The target was the catalytic domain of an L,D-transpeptidase from Alphaproteobacteria, a member of an enzyme family known for cross-linking the bacterial cell wall. The site was a patch of short strands and loops, with helices along one side.

Target sequence: MRTLINSLALHLRKAKNTITPIALSTLLSCALLPAGSTYATAGNVRVKIDLSEQKMKVLINGRTRHSWPVSTARRGYRTPVGNYRPTRMHRRYFSKKYNGSPMPHSIFFYGGYAIHGTNQIKRLGRPASHGCIRLHPNNARKLFKLVRNNGPRNTRITIQR

The starting design was a helical minibinder of 71 residues: MSDVEDMLKNLRSGDTEISLEDFLALRKYAKENPDKMTAKDYIVVHMAALDVGQIEEADKYLKKFQELKAQ

Predicted complex (target, then binder):
């Protein structure tokens, strides 16, 4: 009589579904933590640099929105042809390689190569850099805002002859 | 000590966009306190001027930076 009662009581208690409402509440609480609505205003930004023309075209969702003169690498230096994405961005960057020269609104795309503003406005439209892509200060500021606001992952940079 | 001095430090170490109102405060401080302005302060104010689209004024601070670096 004692053995049958003990065996039956243990099996019935183990078959009872242990309520885990706390685990469900915990999972719901974790799901609510990322409830900040991500407002996605991302557009497709494509930046095309023509080395031969010394021009940049900025396309937003496939439509040309800007065409700007640039300065790229002069004779003896190289601006690398290719397809890139922004790697890092700095509103205020100072070149370690070139004696702390200011590189405002820098968009780096390949190692130490960047698109940035320059105070040498009269040189725009012809090769004058050590490899970076130089823009008029207002155009560098506009591009920086565009890339920042659309997300750097949504930007492609193409450098061609 | 001042809010402007803290702003100069923050702009040197951060990437925050500056407002026109804050730039005007930096400009006033630089005009009133030239003996407190370092080369690092002038190049930061130069960059702040560019951030608010004040290119001609930005060149003025770049020249101040270059003068102090030549010393």

All structures and binding effects here are computed estimates that only experiments could confirm. Substitutions are always in the binder, and residues numbered above 71 belong to the target.

At the start, the binder's first loop ran alongside target R91 and R92, its third helix lay across F94, P102 and P104, and its fourth helix reached P137 and N119. Each round changed a few residues in the working design, the best one so far, and was compared against it.

Round 1 introduced M47→F and I55→V, and predicted binding was greatly enhanced. In the third helix, M47 had rested against target R92, F94, P102 and P104. The phenylalanine traded F94 for Y93 and kept the others, plausibly because a flat ring sits well against prolines and an arginine stem. In the fourth helix, the smaller V55 kept P137 and let go of N138. Along that helix, D59 gained a hydrogen bond to N119, L62 reached P102, and F65 met F94. The gain could not be assigned to either substitution alone, and both entered the working design.

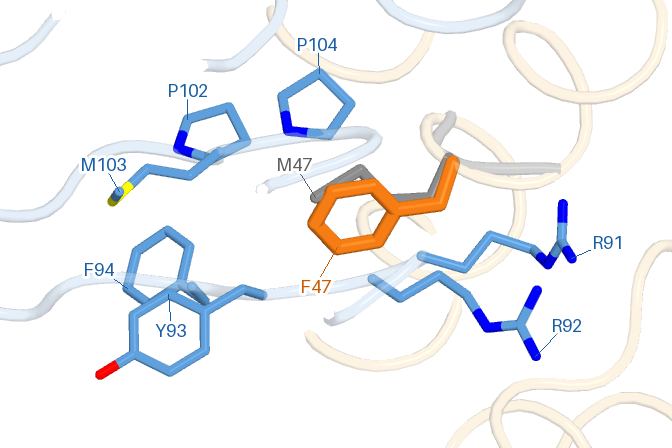
M47→F among target R92, Y93, F94, P102 and P104, with the old side chain in gray, the new one in orange and the target's residues in blue. In every panel, a dashed line is a polar contact in that particular model; the discussion ignores those that don't recur across predictions.

In round 2, the complex with the L11→K and E17→D variant was predicted to hold less tightly than the working design's. L11, in the first helix, had made a backbone hydrogen bond to target R92, whereas lysine found no lasting contact. In the loop, D17 kept the salt bridge to K145 but moved from R91 to H105 and R141, and neighboring backbone bonds rearranged. A positive charge near R92 and a shorter acid may each have unsettled the loop.

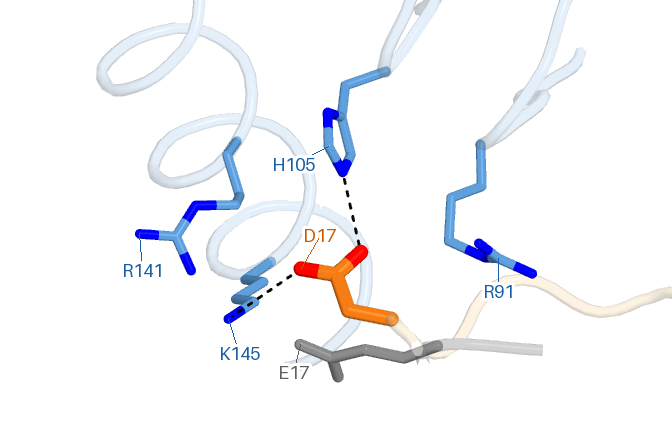
E17→D with target R91, H105, R141 and K145.

Round 3 combined T16→Q, E17→Y and V55→N, which destabilized the modelled complex. Q16 added a hydrogen bond to target R92, and N55 added one to N138 while staying on P137. But the uncharged Y17 could not keep the salt bridge to K145, and binder D15 lost its own to R148. The new hydrogen bonds apparently did not repay the lost charge pairs.

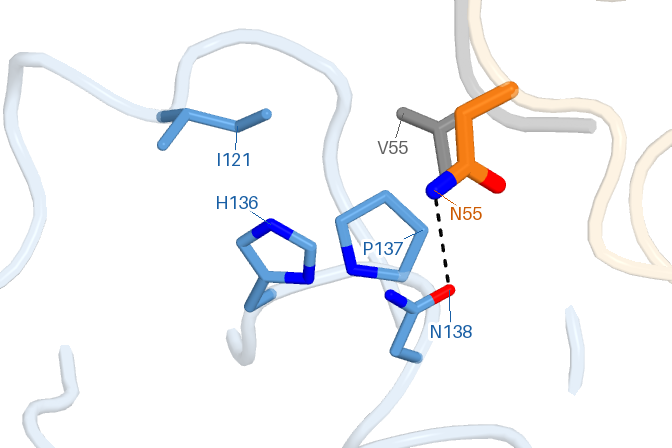
V55→N with target I121, H136, P137 and N138.

Round 4 evaluated L50→F and D51→Y, and the result was a far looser binder by prediction. No reliable pose emerged, so only the old contacts offered clues. In the third helix, L50 had fitted against target P104 and P137, while D51 formed salt bridges to R91 and R92 and a hydrogen bond to H105. Two large rings probably crowded this area, besides removing a well-placed negative charge.

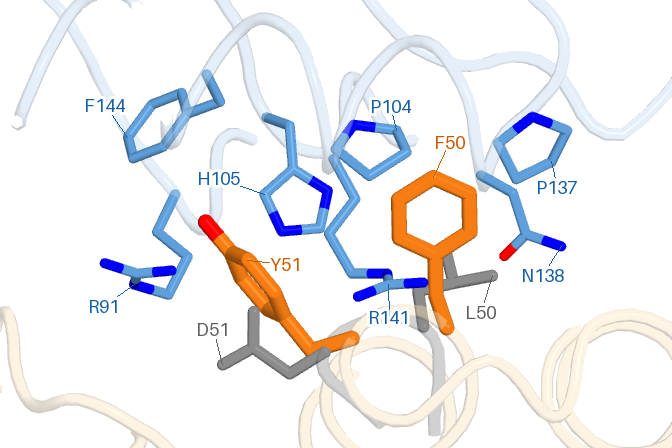
D51→Y and L50→F laid onto the earlier pose, near target R91, P104, H105 and P137.

With L11→P, V44→M and F47→R in round 5, the binder was expected to hold the target much more loosely, and its position became uncertain. V44 had made no regular contact. Proline at 11 could have distorted the helix where it bonded to target R92, and arginine at 47 would bring a charge to a largely nonpolar patch, right beside that same target arginine.

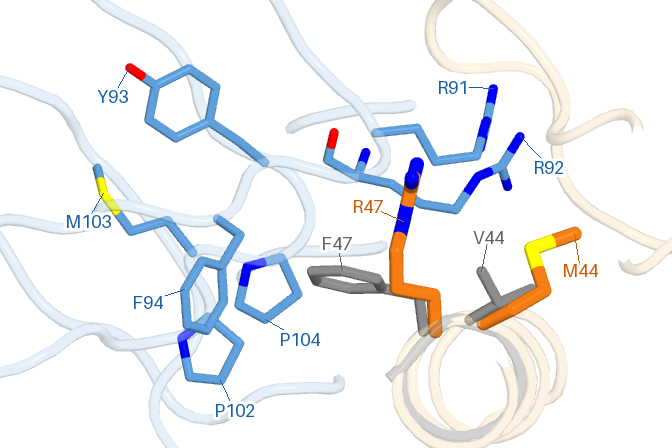
F47→R and V44→M laid onto the earlier pose, near target R92, F94, P102 and P104.

The round 6 mutant carried E17→R and V55→A, and its computed binding was diminished. R17 still leaned on target R91, but reversing the charge removed the salt bridge to K145. A55 still touched P137, with less nonpolar surface to offer than valine. Either change could have contributed.

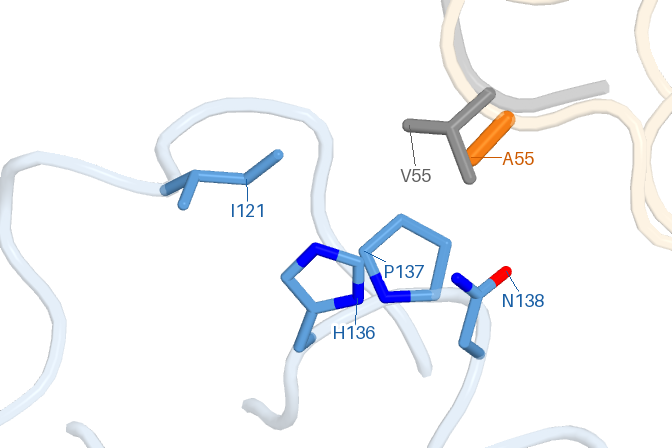
V55→A with target I121, H136, P137 and N138.

In round 7, the D15→S, I43→L and F47→H variant formed a far weaker predicted complex than the working design. The new residues could not be placed on the target with confidence. D15 had tied the loop to target H90, R91, R92 and R148, and serine lacks the charge for the R148 salt bridge. I43 had covered F94 and P102, and histidine at 47 offered a smaller, more polar ring to the same patch. The cost could not be divided among them.

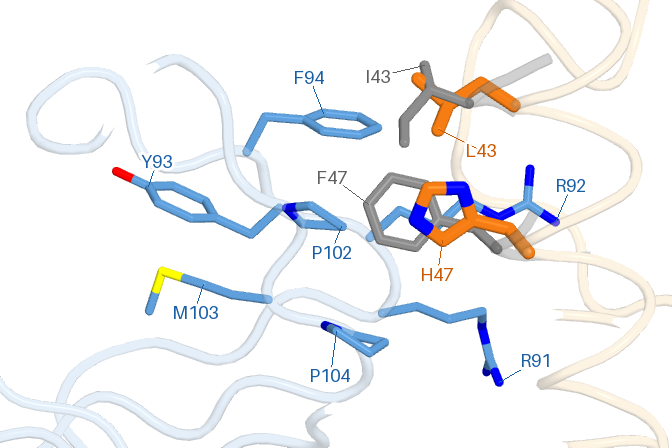
F47→H and I43→L with target R92, F94, P102 and P104.

Round 8 paired L11→Y with F47→Y, which strongly destabilized the computed complex. Y11 only grazed target R92, losing the backbone bond. Y47 gained a hydrogen bond to the backbone of Y93 but slipped off P102, as did binder I43 and H46, and the salt bridge from D15 to R148 disappeared. Making room for the added hydroxyl may have lifted the third helix off the proline.

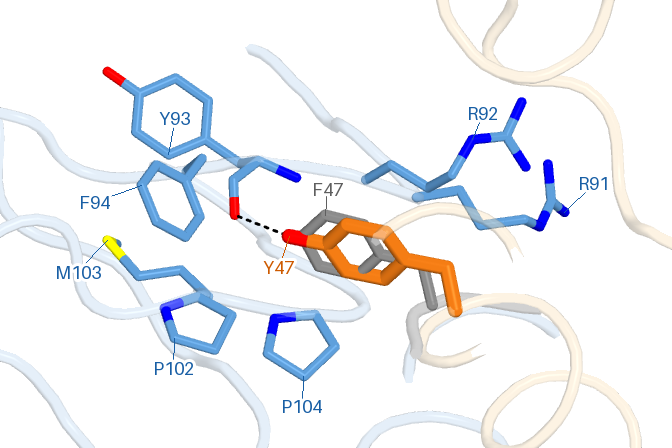
F47→Y with target R92, Y93, P102 and P104.

Round 9 tested E17→V, L50→V and L62→F, giving a looser predicted binder. V17 lost the salt bridge to target K145 and hardly reached R91. The shorter V50 kept P104 and gained a backbone bond to R141, but no longer covered P137. F62, in the fourth helix, met P102 and N119 just as leucine had, so the changes at 17 and 50 seemed the likelier causes.

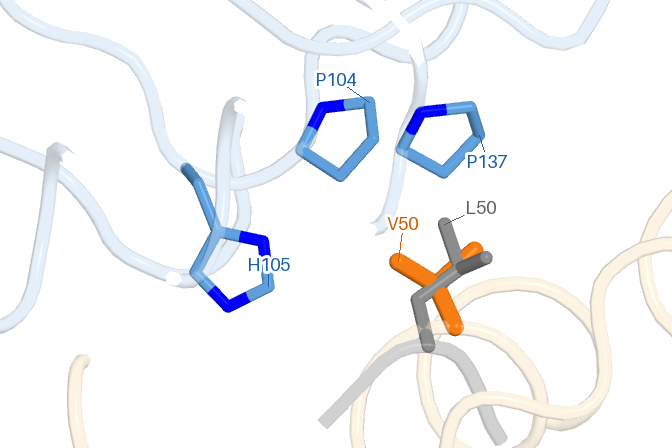
L50→V with target P104, H105 and P137.

With G14→T, T38→S and I43→A in round 10, the binder was predicted to grip the target more tightly. In the first loop, T14 kept glycine's backbone bond to target R92 and added a further hydrogen bond, something its hydroxyl makes possible. The smaller A43 gave up P102 but stayed on F94, which binder K40 and F47 now also reached as F65 left it. L11 settled against R92, while position 38 remained out of contact. A better-held loop and a less crowded helix were both plausible explanations, and all three substitutions joined the working design.

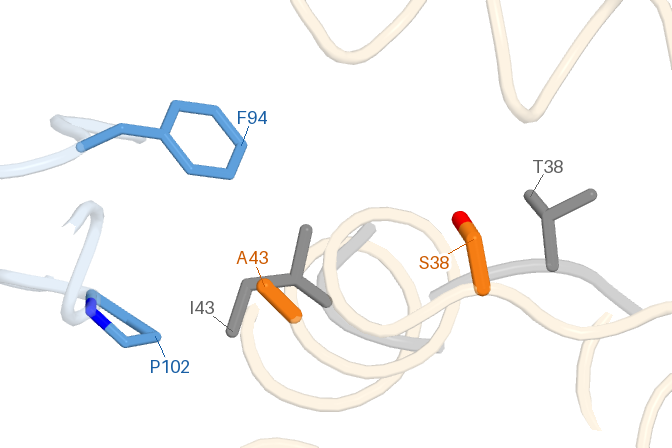
I43→A and T38→S, with target F94 and P102.

The round 11 mutant, R12→T with F47→Y, showed diminished binding in the prediction. T12, in the first helix, rested on target F94, which arginine had only brushed. This time Y47 kept P102 and hydrogen-bonded to the backbones of Y93 and M103, yet binder K40 left F94 and D15 left H90. A hydroxyl must shed water to make such bonds, which may explain why tyrosine brought no apparent benefit in either setting.

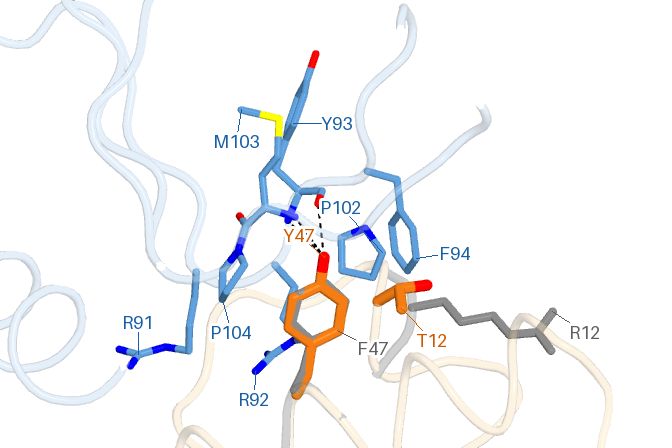
F47→Y and R12→T near target Y93, F94, P102 and M103, with the old binder laid onto the new pose.

In round 12, the complex with the F47→Q and F65→Y variant was computed to be less tight than the working design's. The binder shifted on the target. Q47 left Y93, F94 and both prolines, staying against R92 and bonding to the backbone of R91. Y65 moved from G100, S101 and P102 over to F94, and binder T14 lost its bonds to R92. New polar contacts from R12 and D15 apparently could not replace the original fit.

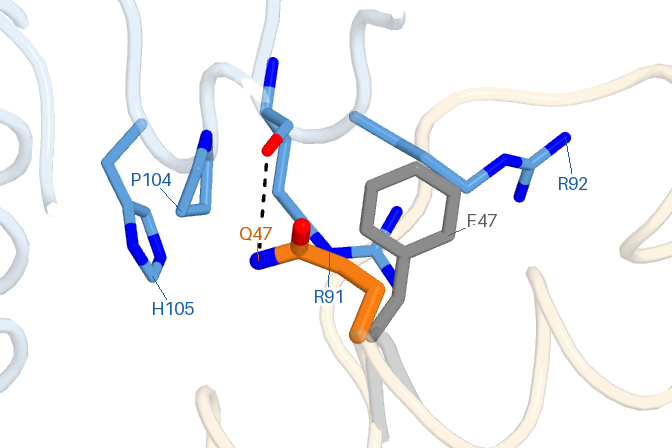
F47→Q near target R91, R92, P104 and H105, with the old binder laid onto the new pose.

Round 13 brought D6→K, N10→L and T16→E, which left predicted stability about unchanged, so the working design stayed as it was. Positions 6 and 10, in the first helix, remained essentially off the interface. E16 kept threonine's backbone bond to target R92 and added a hydrogen bond to the target's H11, without evident benefit. Position 16 seemed to work mainly through its backbone.

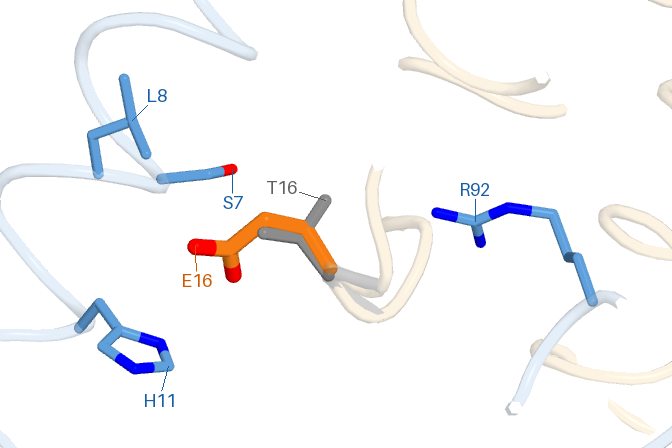
T16→E near target S7, L8, H11 and R92, with the old binder laid onto the new pose.

Round 14 evaluated S13→E and D59→A, yielding a binder expected to be about as tight as the working design, which was retained. Neither residue at 13 engaged the target. Alanine at 59 lost the hydrogen bond and most of the contact with target N119, suggesting that this link contributed little.

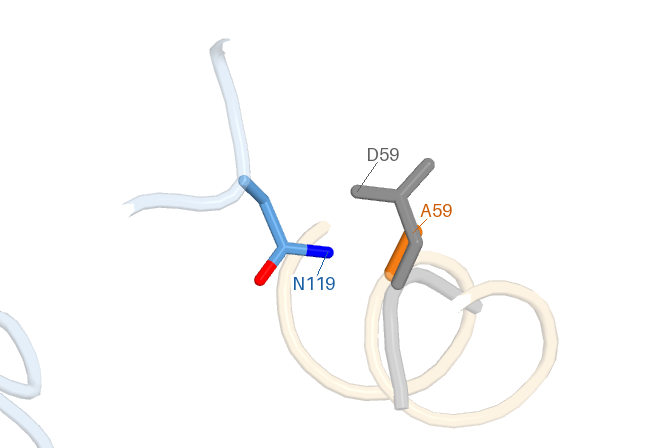
D59→A with target N119.

With V4→A, A25→M and L68→K in round 15, modelled binding was much like that of the working design. These positions, in the first, second and fourth helices, had no consistent target contact before or after, which likely explains their tolerance. None was carried forward.

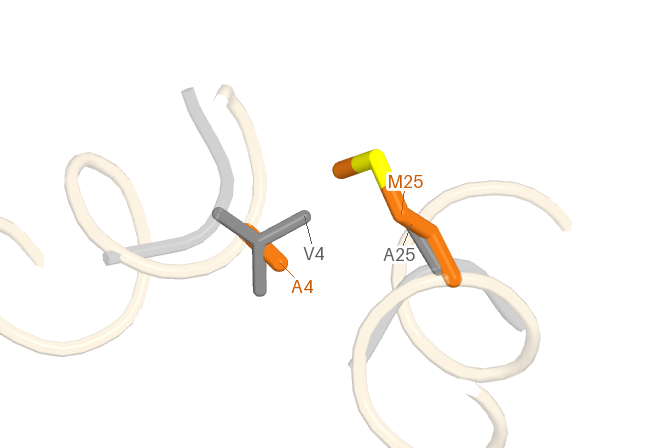
A25→M and V4→A, with no target residue close enough to be drawn.

The round 16 mutant combined L11→H, R12→H and F47→G, and predicted binding fell sharply. H11 kept the backbone bond to target R92 but lost leucine's packing, and H12 touched nothing steadily. Glycine at 47 gave up nearly everything the ring had covered, and binder D51 lost its salt bridge to R92. A gap in the middle of the interface was the likeliest cause, perhaps worsened by glycine's tendency to loosen a helix.

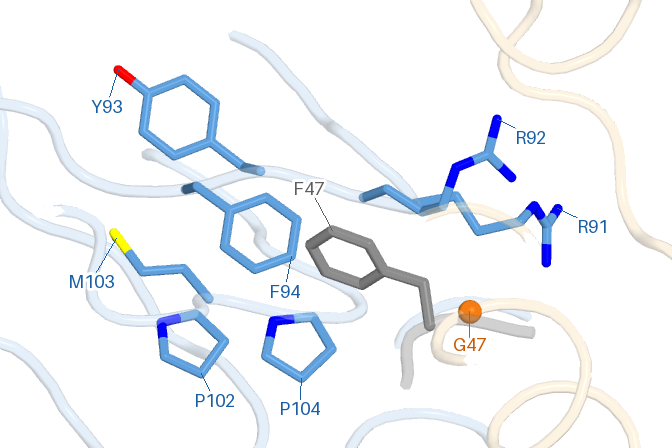
F47→G with target R92, Y93, F94, P102 and P104.

In round 17, the E17→D, I18→R and K40→Y variant made a weaker predicted complex than the working design. D17 looked well connected, with salt bridges to target R91 and K145 and a hydrogen bond to H105, and Y40 stayed on F94. However, loop residue I18 had lain against R92, and its replacement put a positive charge beside that arginine. Binder L11 and T14 each lost a hydrogen bond to R92, consistent with repulsion disturbing the loop.

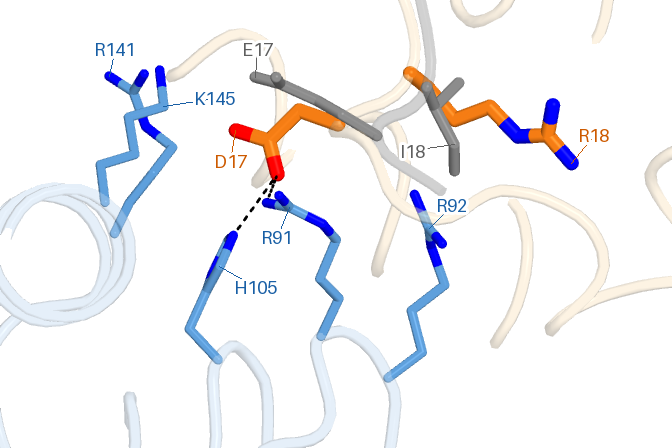
E17→D and I18→R with target R91, R92, H105 and K145.

Round 18 made D51→G, L62→K and F65→M, which greatly destabilized the modelled complex and left no dependable pose. Glycine removed the acid that had paired with target R91 and R92. Lysine put a charge where L62 had met P102, and methionine replaced the ring lying over G100, S101 and P102. As in round 4, losing D51 coincided with losing the pose, though again it was not the only change.

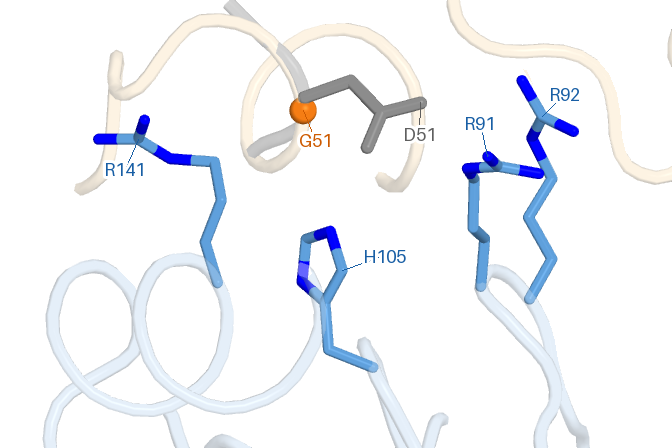
D51→G with target R91, R92, H105 and R141.

Round 19 tested D22→E and F47→M, and the resulting binder was predicted to be about as tight as the working design, without replacing it. Position 22, in the second helix, stayed clear of the target. M47 covered R92, F94, P102 and P104, missing only Y93, while binder A43 reached P102 and V44 reached F94. A large nonpolar side chain thus seemed sufficient here, a reason not to credit the round 1 gain to phenylalanine alone.

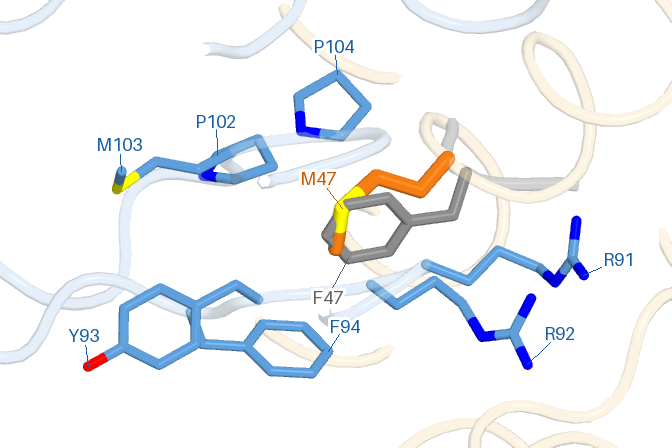
F47→M with target R92, F94, P102 and P104.

The best design overall came from round 10 and carried G14→T, T38→S, I43→A, M47→F and I55→V. It had a confidently modelled interface and was predicted to bind far better than the start.

Final sequence: MSDVEDMLKNLRSTDTEISLEDFLALRKYAKENPDKMSAKDYAVVHFAALDVGQVEEADKYLKKFQELKAQ

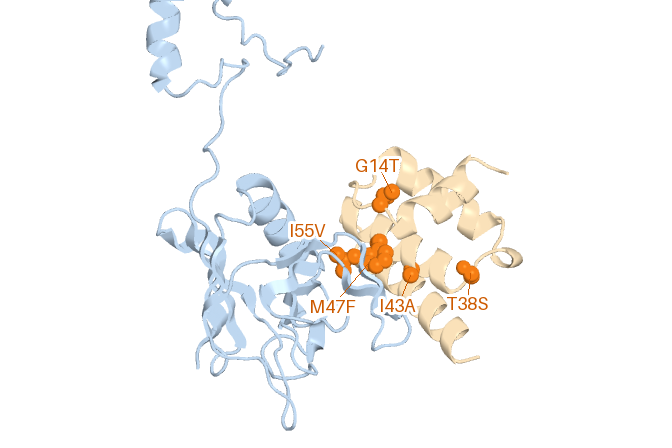
The final complex, with the target in pale blue, the binder in pale orange and the side chains that differ from the start as orange spheres.

Since the substitutions came in groups, the preferences at single positions are inferences. For this target, the predictions favor a nonpolar center, with phenylalanine or methionine at binder position 47 covering target R92, F94, P102 and P104. Around it, they favor keeping L50 and V55 against P137, and L62 and F65 against P102. Small alanine served at 43, while the contact from 59 to N119 appeared dispensable.

Beside that center, they favor acids facing the target's positive charges: binder D15 toward R148, E17 toward K145, and D51 toward R91 and R92. The first loop should keep its backbone bonds to those two arginines, with threonine at 14 and nonpolar L11 and I18 against R92. The changes to avoid are polar, charged or tiny residues at 47, bulky rings at 50 and 51 together, loss of the acids at 15, 17 and 51, and positive charge near R92. Extra hydrogen bonds did not rescue predicted binding when packing or charge pairs were lost.